Q: The target is Immunity protein 8 from Clostridiaceae: MCIRIVSLSIKPKEVLELLMRDVDGDLIHHEYHEIEDDIGFGYVVIEKFYTMPKHEKMIVVNTENLDHITNATIIVTPDYEEWVYHFDLESYDVCMDEIMEILDEYILEEREE

The starting binder is a nanobody: QVQLVESGGGLVQAGGSLRLSCAASGSVSGILHWGWYRQAPGKQRELVAAILGSGRTGYADSVKGRFTISRDNAKNTVYLQMNSLKPGDTAVYYCNLDILIPRGAAAYWGQGTQVTVSS

Structure prediction before any mutation:
């Protein structure tokens, strides 16, 4: 599992639309909840299927600007809980790098945690 | 397989207070958001308040300053403290929880609790 937390110069709805448009994978689910004008929260779930070796990764981006700063938590996780995750950490970094490249021009700062 | 149990609704006079509770069954992890919606007769369901996995909170304009959402992780429970209640707050209040699961996300809804504010 790989987790990155970033702040962004675009709004959560735009973050979600960009990811749904540009991430190479299957859109499984997405939601956006507007609380007030241009303030809200939402998430997108995208699945990537691989054939060599055969496996699946789930990409989850949870984003919000409830304090008027757009934050996104980006999670790349496999669809199972076995120790295989510990042996193939580089493939999670490659998948995360795709997401970070899509968002790169909008990233203001990255946080640890 | 998560069940949400709401409690704390009832009849109250305008200006009064109520505290709603929503307890989740079992062990809950991977919370995306947990919050409250309300629906008055003949109206669409509207978001009232939410707390996100990060702990950040948001409120509809109509309840800002009067309602407070909070979460007790040890009890797997979210609360809505409703103060300075108005007749316009009369509705069925629904608890909603979205969590991360393998291959996706799952949304859970409570059955609702009636809040009635008399003038």
């Amino acid at each position: 599992m790989c987790i990155r937390i970033v702040s962004l110069s675009i709004k959560p709805k735009e973050v979600l639309e960009l990811l749904m448009r540009d991430v190479d994978g299957d859109l499984i689910h997405h939601e956006y909840h507007e609380i007030e004008d241009d303030i809200g929260f939402g998430y997108v779930v995208i699945e990537k299927f691989y054939t060599m070796p055969k496996h699946e990764k789930m990409i989850v981006v949870n984003t919000e600007n409830l304090d008027h700063i757009t934050n996104a938590t980006i999670i790349v996780t496999p669809d199972y809980e076995e120790w295989v995750y510990h042996f193939d950490l580089e493939s999670y970094d490659v998948c995360m790098d795709e997401i970070m490249e899509i968002l790169d021009e909008y990233i203001l700062e990255e946080r640890e945690e | 397989q998560v069940q949400l149990v709401e409690s704390g609704g009832g009849l109250v006079q305008a200006g009064g207070s109520l505290r709603l509770s929503c307890a989740a069954s079992g062990s809950v992890s991977g919370i995306l958001h947990w919050g409250w919606y309300r629906q008055a007769p003949g109206k669409q369901r509207e978001l009232v308040a939410a707390i996100l996995g990060s702990g950040r909170t948001g409120y509809a304009d109509s309840v800002k300053g009067r309602f407070t959402i909070s979460r007790d992780n040890a009890k797997n429970t979210v609360y809505l403290q409703m103060n300075s209640l108005k007749p316009g707050d009369t509705a069925v209040y629904y608890c909603n929880l979205d969590i991360l699961i393998p291959r996706g996300a799952a949304a859970y809804w409570g059955q609702g609790t009636q809040v009635t504010v008399s003038s």

Where do they meet?

A: The nanobody covers target strands bearing F41, Y43 and V60, bordered by acidic residues. Every structure and binding change here is a computed prediction, not an observation. Numbering runs sequentially along each chain, without an antibody scheme.

Q: Binder G58 and Y59, in CDR2, graze target I35, and G58 also grazes L66. Does G58R/Y59K weaken or strengthen binding?

A: It greatly weakens predicted binding, so the starting design remains the template. No reliable pose emerges; arginine may not fit where glycine sits.

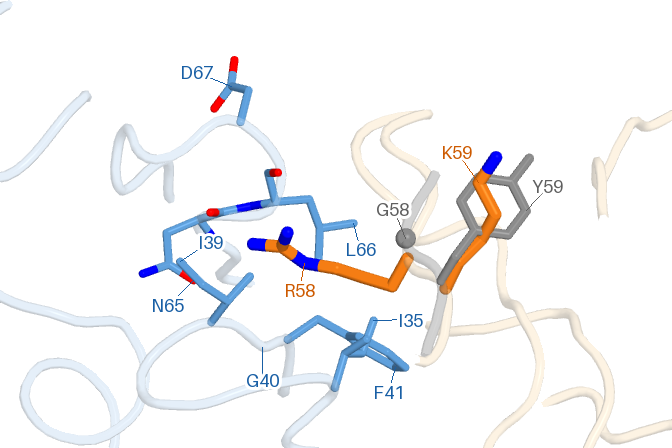
G58R/Y59K overlaid on the template's pose near target I35 and L66, with old side chains gray, new ones orange and target residues blue. The close-ups each come from a single predicted structure, whose polar contacts are dashed; the text counts only contacts that most of the models share.

Q: Binder A105, in CDR3, rests on target Y43. Does G58M/A105L make a stronger partner than the template?

A: No, a far weaker one is predicted, with no dependable placement. Either larger side chain could crowd the interface.

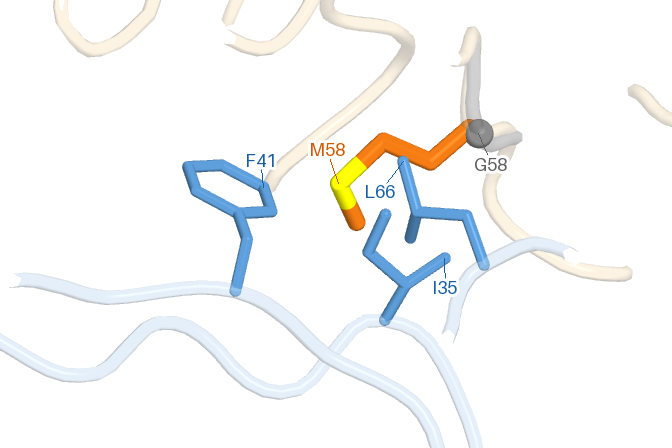
G58M overlaid on the template's pose near target I35, F41 and L66.

Q: Binder L52 touches target F41, E64 and L66, while R103 forms salt bridges with target E47, E56 and D79. Does L52W/R103Q reduce affinity?

A: Yes, predicted affinity falls sharply, and the pose is uncertain. Tryptophan's bulk, the lost charge or both may be responsible.

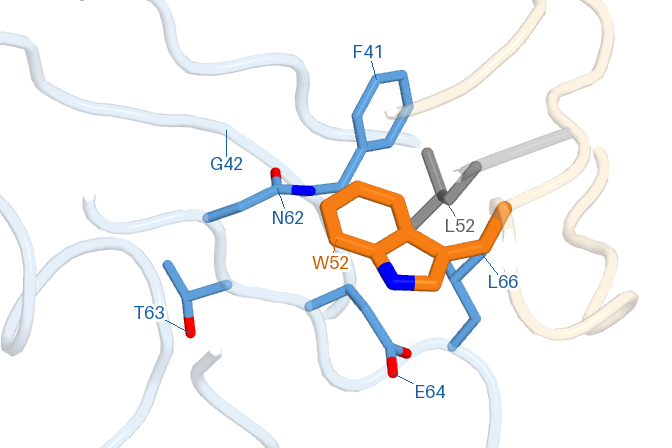
L52W beside target F41, E64 and L66.

Q: Binder R56 pairs with target E64 and D67, and G104 brushes target I28, V45 and M58. Explain what R56K/G104F does.

A: It enhances modelled binding and becomes the template. K56 keeps both salt bridges and adds target L66, while F104 only skims target I28. Binder L100 and A105 gain packing on target V45 and H29 respectively, though CDR1 loses some contacts. CDR3 may settle better, but neither mutation can be credited alone.

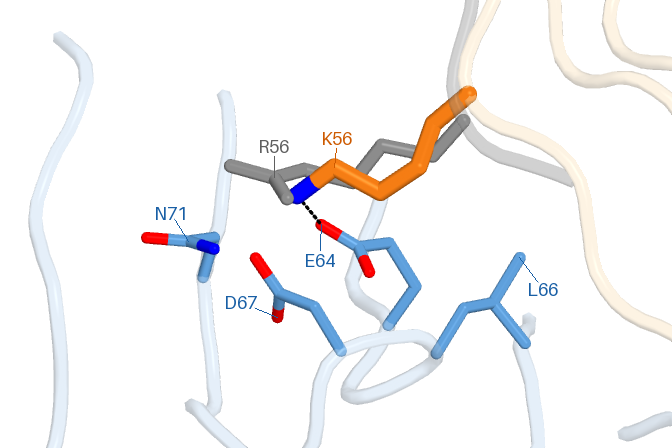
R56K beside target E64, L66 and D67.

Q: Binder L32, in CDR1, lies against target Y43. Say what L32I does to the interaction.

A: It loosens the predicted interaction. I32 still meets target Y43, but binder K56 loses target L66 and binder L100 loses target V45. Branching nearer the backbone may shift the neighboring loops.

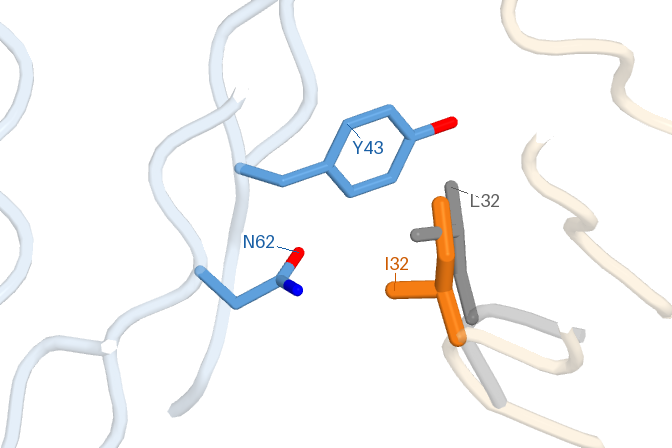
L32I beside target Y43 and N62.

Q: Binder L52 sits on target F41, E64 and L66, and T57 grazes that same L66. Does L52Y/T57S weaken or strengthen binding?

A: It greatly weakens computed binding, leaving no trustworthy pose. As with tryptophan, an aromatic ring may be too large at 52, though T57S could contribute.

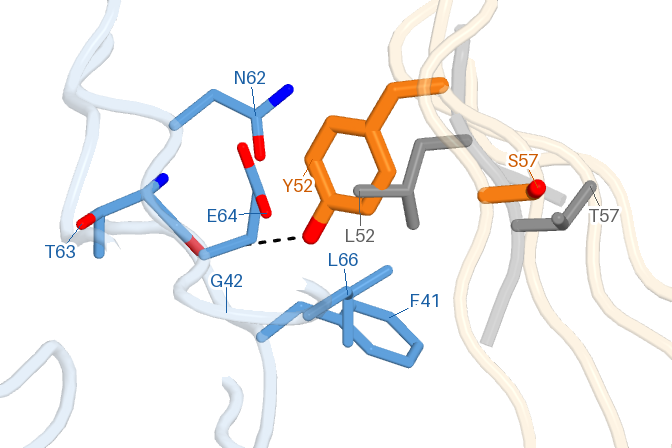
L52Y/T57S near target F41, E64 and L66.

Q: The binder's H33, in CDR1, touches the target's H33 and F41. Does H33F make a stronger partner?

A: No, it is predicted to be weaker. F33 keeps those contacts and adds target Y43, but binder R103 loses its bridge to target E47. Extra local packing may come at a cost elsewhere.

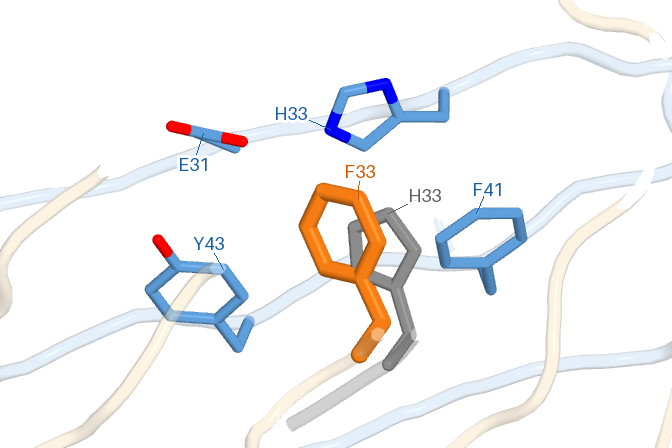
Binder H33F beside target H33, F41 and Y43.

Q: Returning to binder L52 and T57, both next to target L66, does L52I/T57Y reduce affinity?

A: Yes, predicted affinity drops steeply. I52 keeps leucine's partners, and Y57 only brushes target L66. Binder K56 loses that leucine, while binder H33 gains a hydrogen bond to target Y43. These small changes don't explain so large a loss.

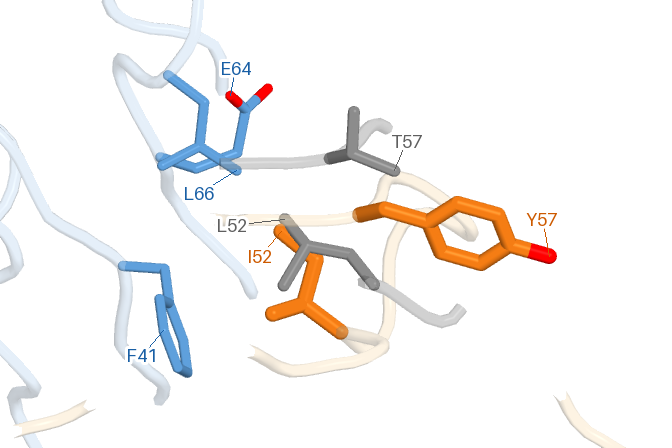
L52I/T57Y near target F41, E64 and L66.

Q: Binder R103 now pairs with target E47 and leans on Y80, while L52 still covers the target's F41 patch. Explain what L52N/R103K does.

A: It severely impairs modelled binding. N52 merely grazes target E64, and K103 takes target D79 in place of arginine's partners. Losing hydrophobic packing at 52 plausibly hurts, and lysine may be a poor substitute despite its charge.

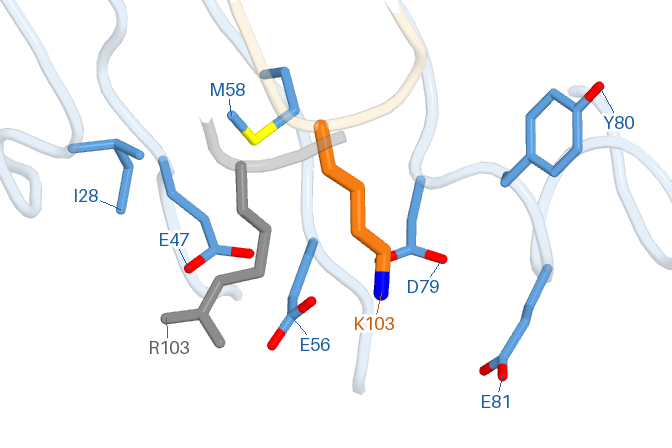
R103K near target E47, D79 and Y80.

Q: Say what H33N does, replacing the binder histidine that lies against target H33 and F41.

A: It tightens the predicted interaction and joins the template. N33 keeps target F41 and hydrogen-bonds to target N62, while binder L100 shifts from target V45 to Y43 and N62. A compact, neutral polar group seems to suit this spot better than a ring.

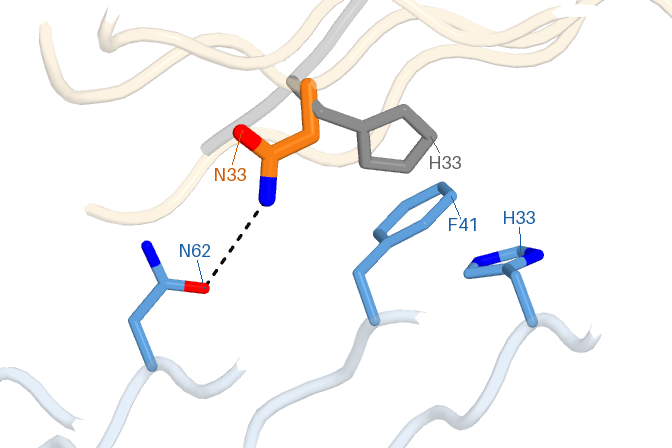
Binder H33N beside target H33, F41 and N62.

Q: Binder L52 and K56 both touch target E64 and L66, with K56 bridging to target E64 and D67. Does L52V/K56R weaken or strengthen binding?

A: It strengthens computed binding, and both mutations carry forward. V52 retains leucine's partners, while R56 keeps the bridges and adds packing on target D67. Binder L100 also gains target V60. This round cannot separate the two mutations.

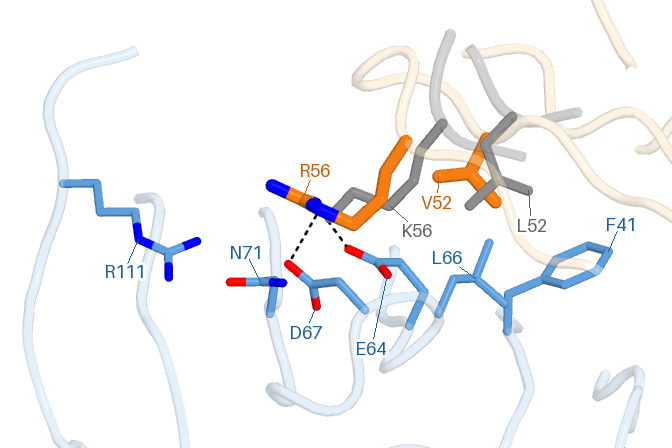
L52V/K56R near target F41, E64, L66 and D67.

Q: Binder P102 rests on target M58 and T77. A105 touches target Y43 and H29, with a backbone hydrogen bond to the latter. Does P102E/A105Y make a stronger partner?

A: No, a much weaker one is predicted. E102 has no lasting contact, and Y105 moves to target V45, M58 and V60. Removing proline, adding negative charge near an acidic surface or enlarging alanine could each unsettle CDR3.

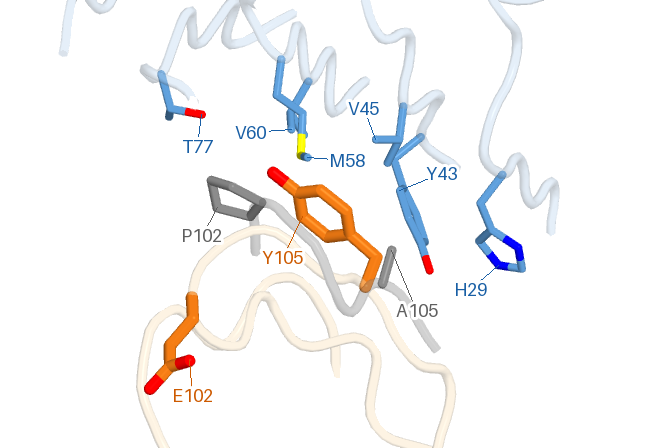
P102E/A105Y near target H29, Y43, M58 and T77.

Q: Binder V52 contacts target F41, E64 and L66. Does reverting it with V52L reduce affinity?

A: Yes, it reduces predicted affinity, which isolates a benefit from valine. Leucine touches the same residues, so the contacts give no reason; the smaller side chain may simply fit better.

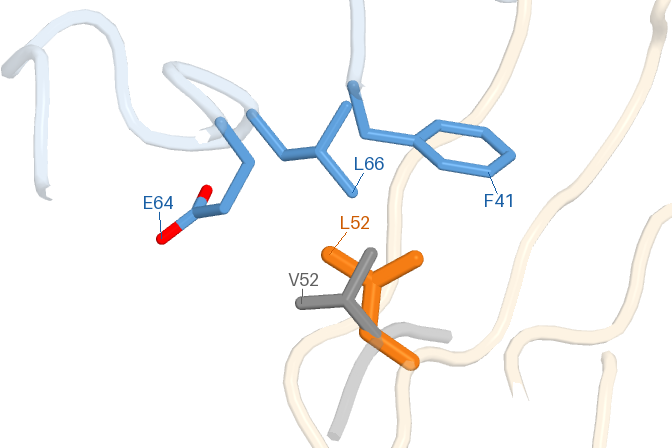
V52L beside target F41, E64 and L66.

Q: Binder S54, in CDR2, has no stable contact, while L100 meets target Y43, V60 and N62. Explain what S54E/L100Y does.

A: It enhances modelled binding and becomes the template. E54 also lacks a stable contact, and Y100 keeps only target V60. Binder L32 gains target Y43, and binder L47 gains target F41. The benefit may be indirect, and its source is unresolved.

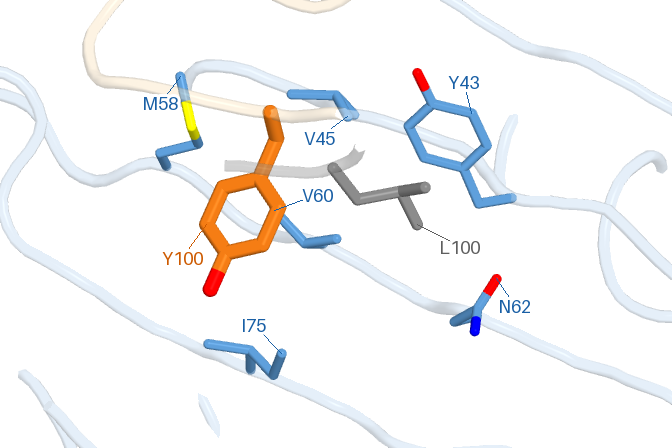
L100Y beside target Y43, V60 and N62.

Q: Binder N33 touches target F41 and hydrogen-bonds to N62, while G58 skims target I35 and L66. Say what N33D/G58S does.

A: It greatly loosens the predicted interaction, and no convincing pose remains. Aspartate may be costly against a hydrophobic patch on an acidic target, or position 58 may lack room even for serine.

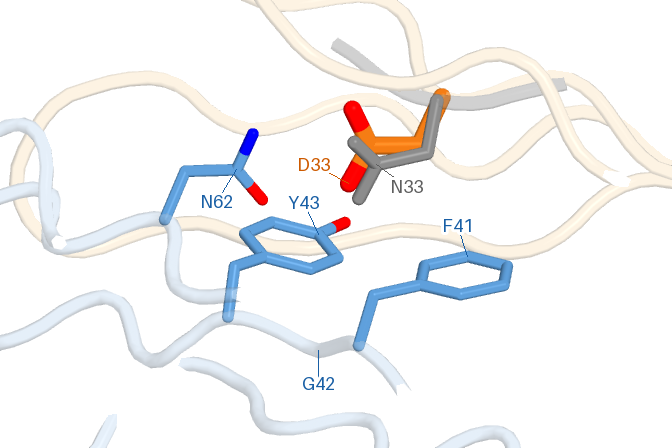
N33D overlaid on the template's pose near target F41 and N62.

Q: Binder R56 lies along target E64, L66 and D67, bridging to both acids. Does R56I weaken or strengthen binding?

A: Neither; predicted binding is about steady, and the template keeps arginine. I56 touches target E64 and L66 without salt bridges, suggesting that packing matters more than charge here.

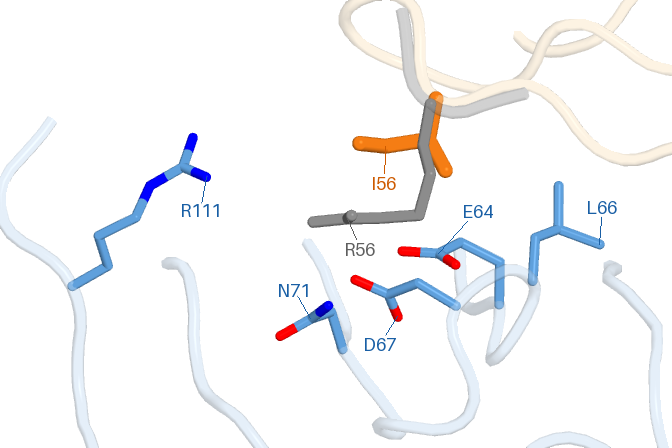
R56I beside target E64, L66 and D67.

Q: Binder D98, in CDR3, hydrogen-bonds to target H33, touches Y43 and sits near the like-charged E31. Does D98G make a stronger partner?

A: No, a roughly equivalent one is predicted, so D98 stays. G98 only brushes target E31 and Y43. Relief from repulsion may offset the lost contacts.

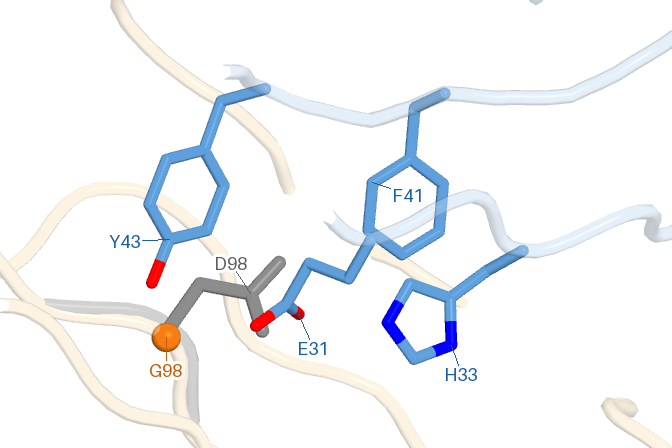
D98G near target E31, H33 and Y43.

Q: Which design is best overall?

A: The one carrying H33N/L52V/S54E/L100Y/G104F, with position 56 back to arginine. It has a confidently modelled interface and is predicted to bind far better than the start: QVQLVESGGGLVQAGGSLRLSCAASGSVSGILNWGWYRQAPGKQRELVAAIVGEGRTGYADSVKGRFTISRDNAKNTVYLQMNSLKPGDTAVYYCNLDIYIPRFAAAYWGQGTQVTVSS

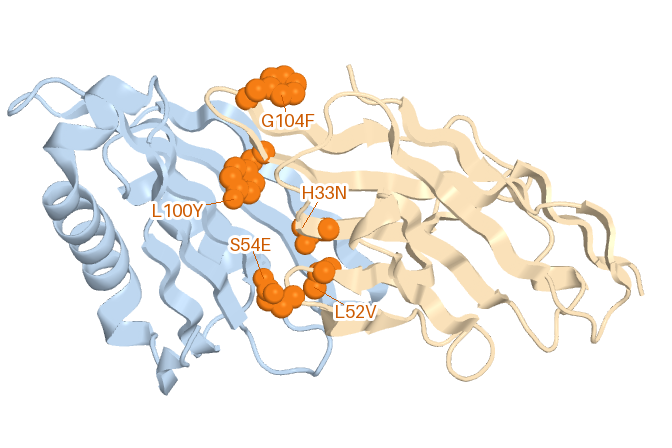
The final complex, with the target pale blue, the binder pale orange and side chains that differ from the start as orange spheres.

Q: What does this target want from a binder?

A: The predictions favor compact residues around target F41: valine at binder position 52, and at 33 a neutral asparagine that reaches target N62. Binder L47 and A50 complete that patch, while L32 covers target Y43 and does better than isoleucine. At 56, either arginine or isoleucine can lie along target E64 and L66.

In CDR3, the favored design has Y100 on target V60, a small A105 against target H29 and Y43, and R103 bridging to target E47 and E56. Binder E54, Y100 and F104 each arrive with another mutation, so their individual value is unknown, and D98 appears replaceable.

The predictions disfavor phenylalanine at binder position 33. They also disfavor combinations that put rings at 52, add an acid at 33, enlarge A105, or replace T57, G58, P102 or R103, though those warnings rest on paired mutations.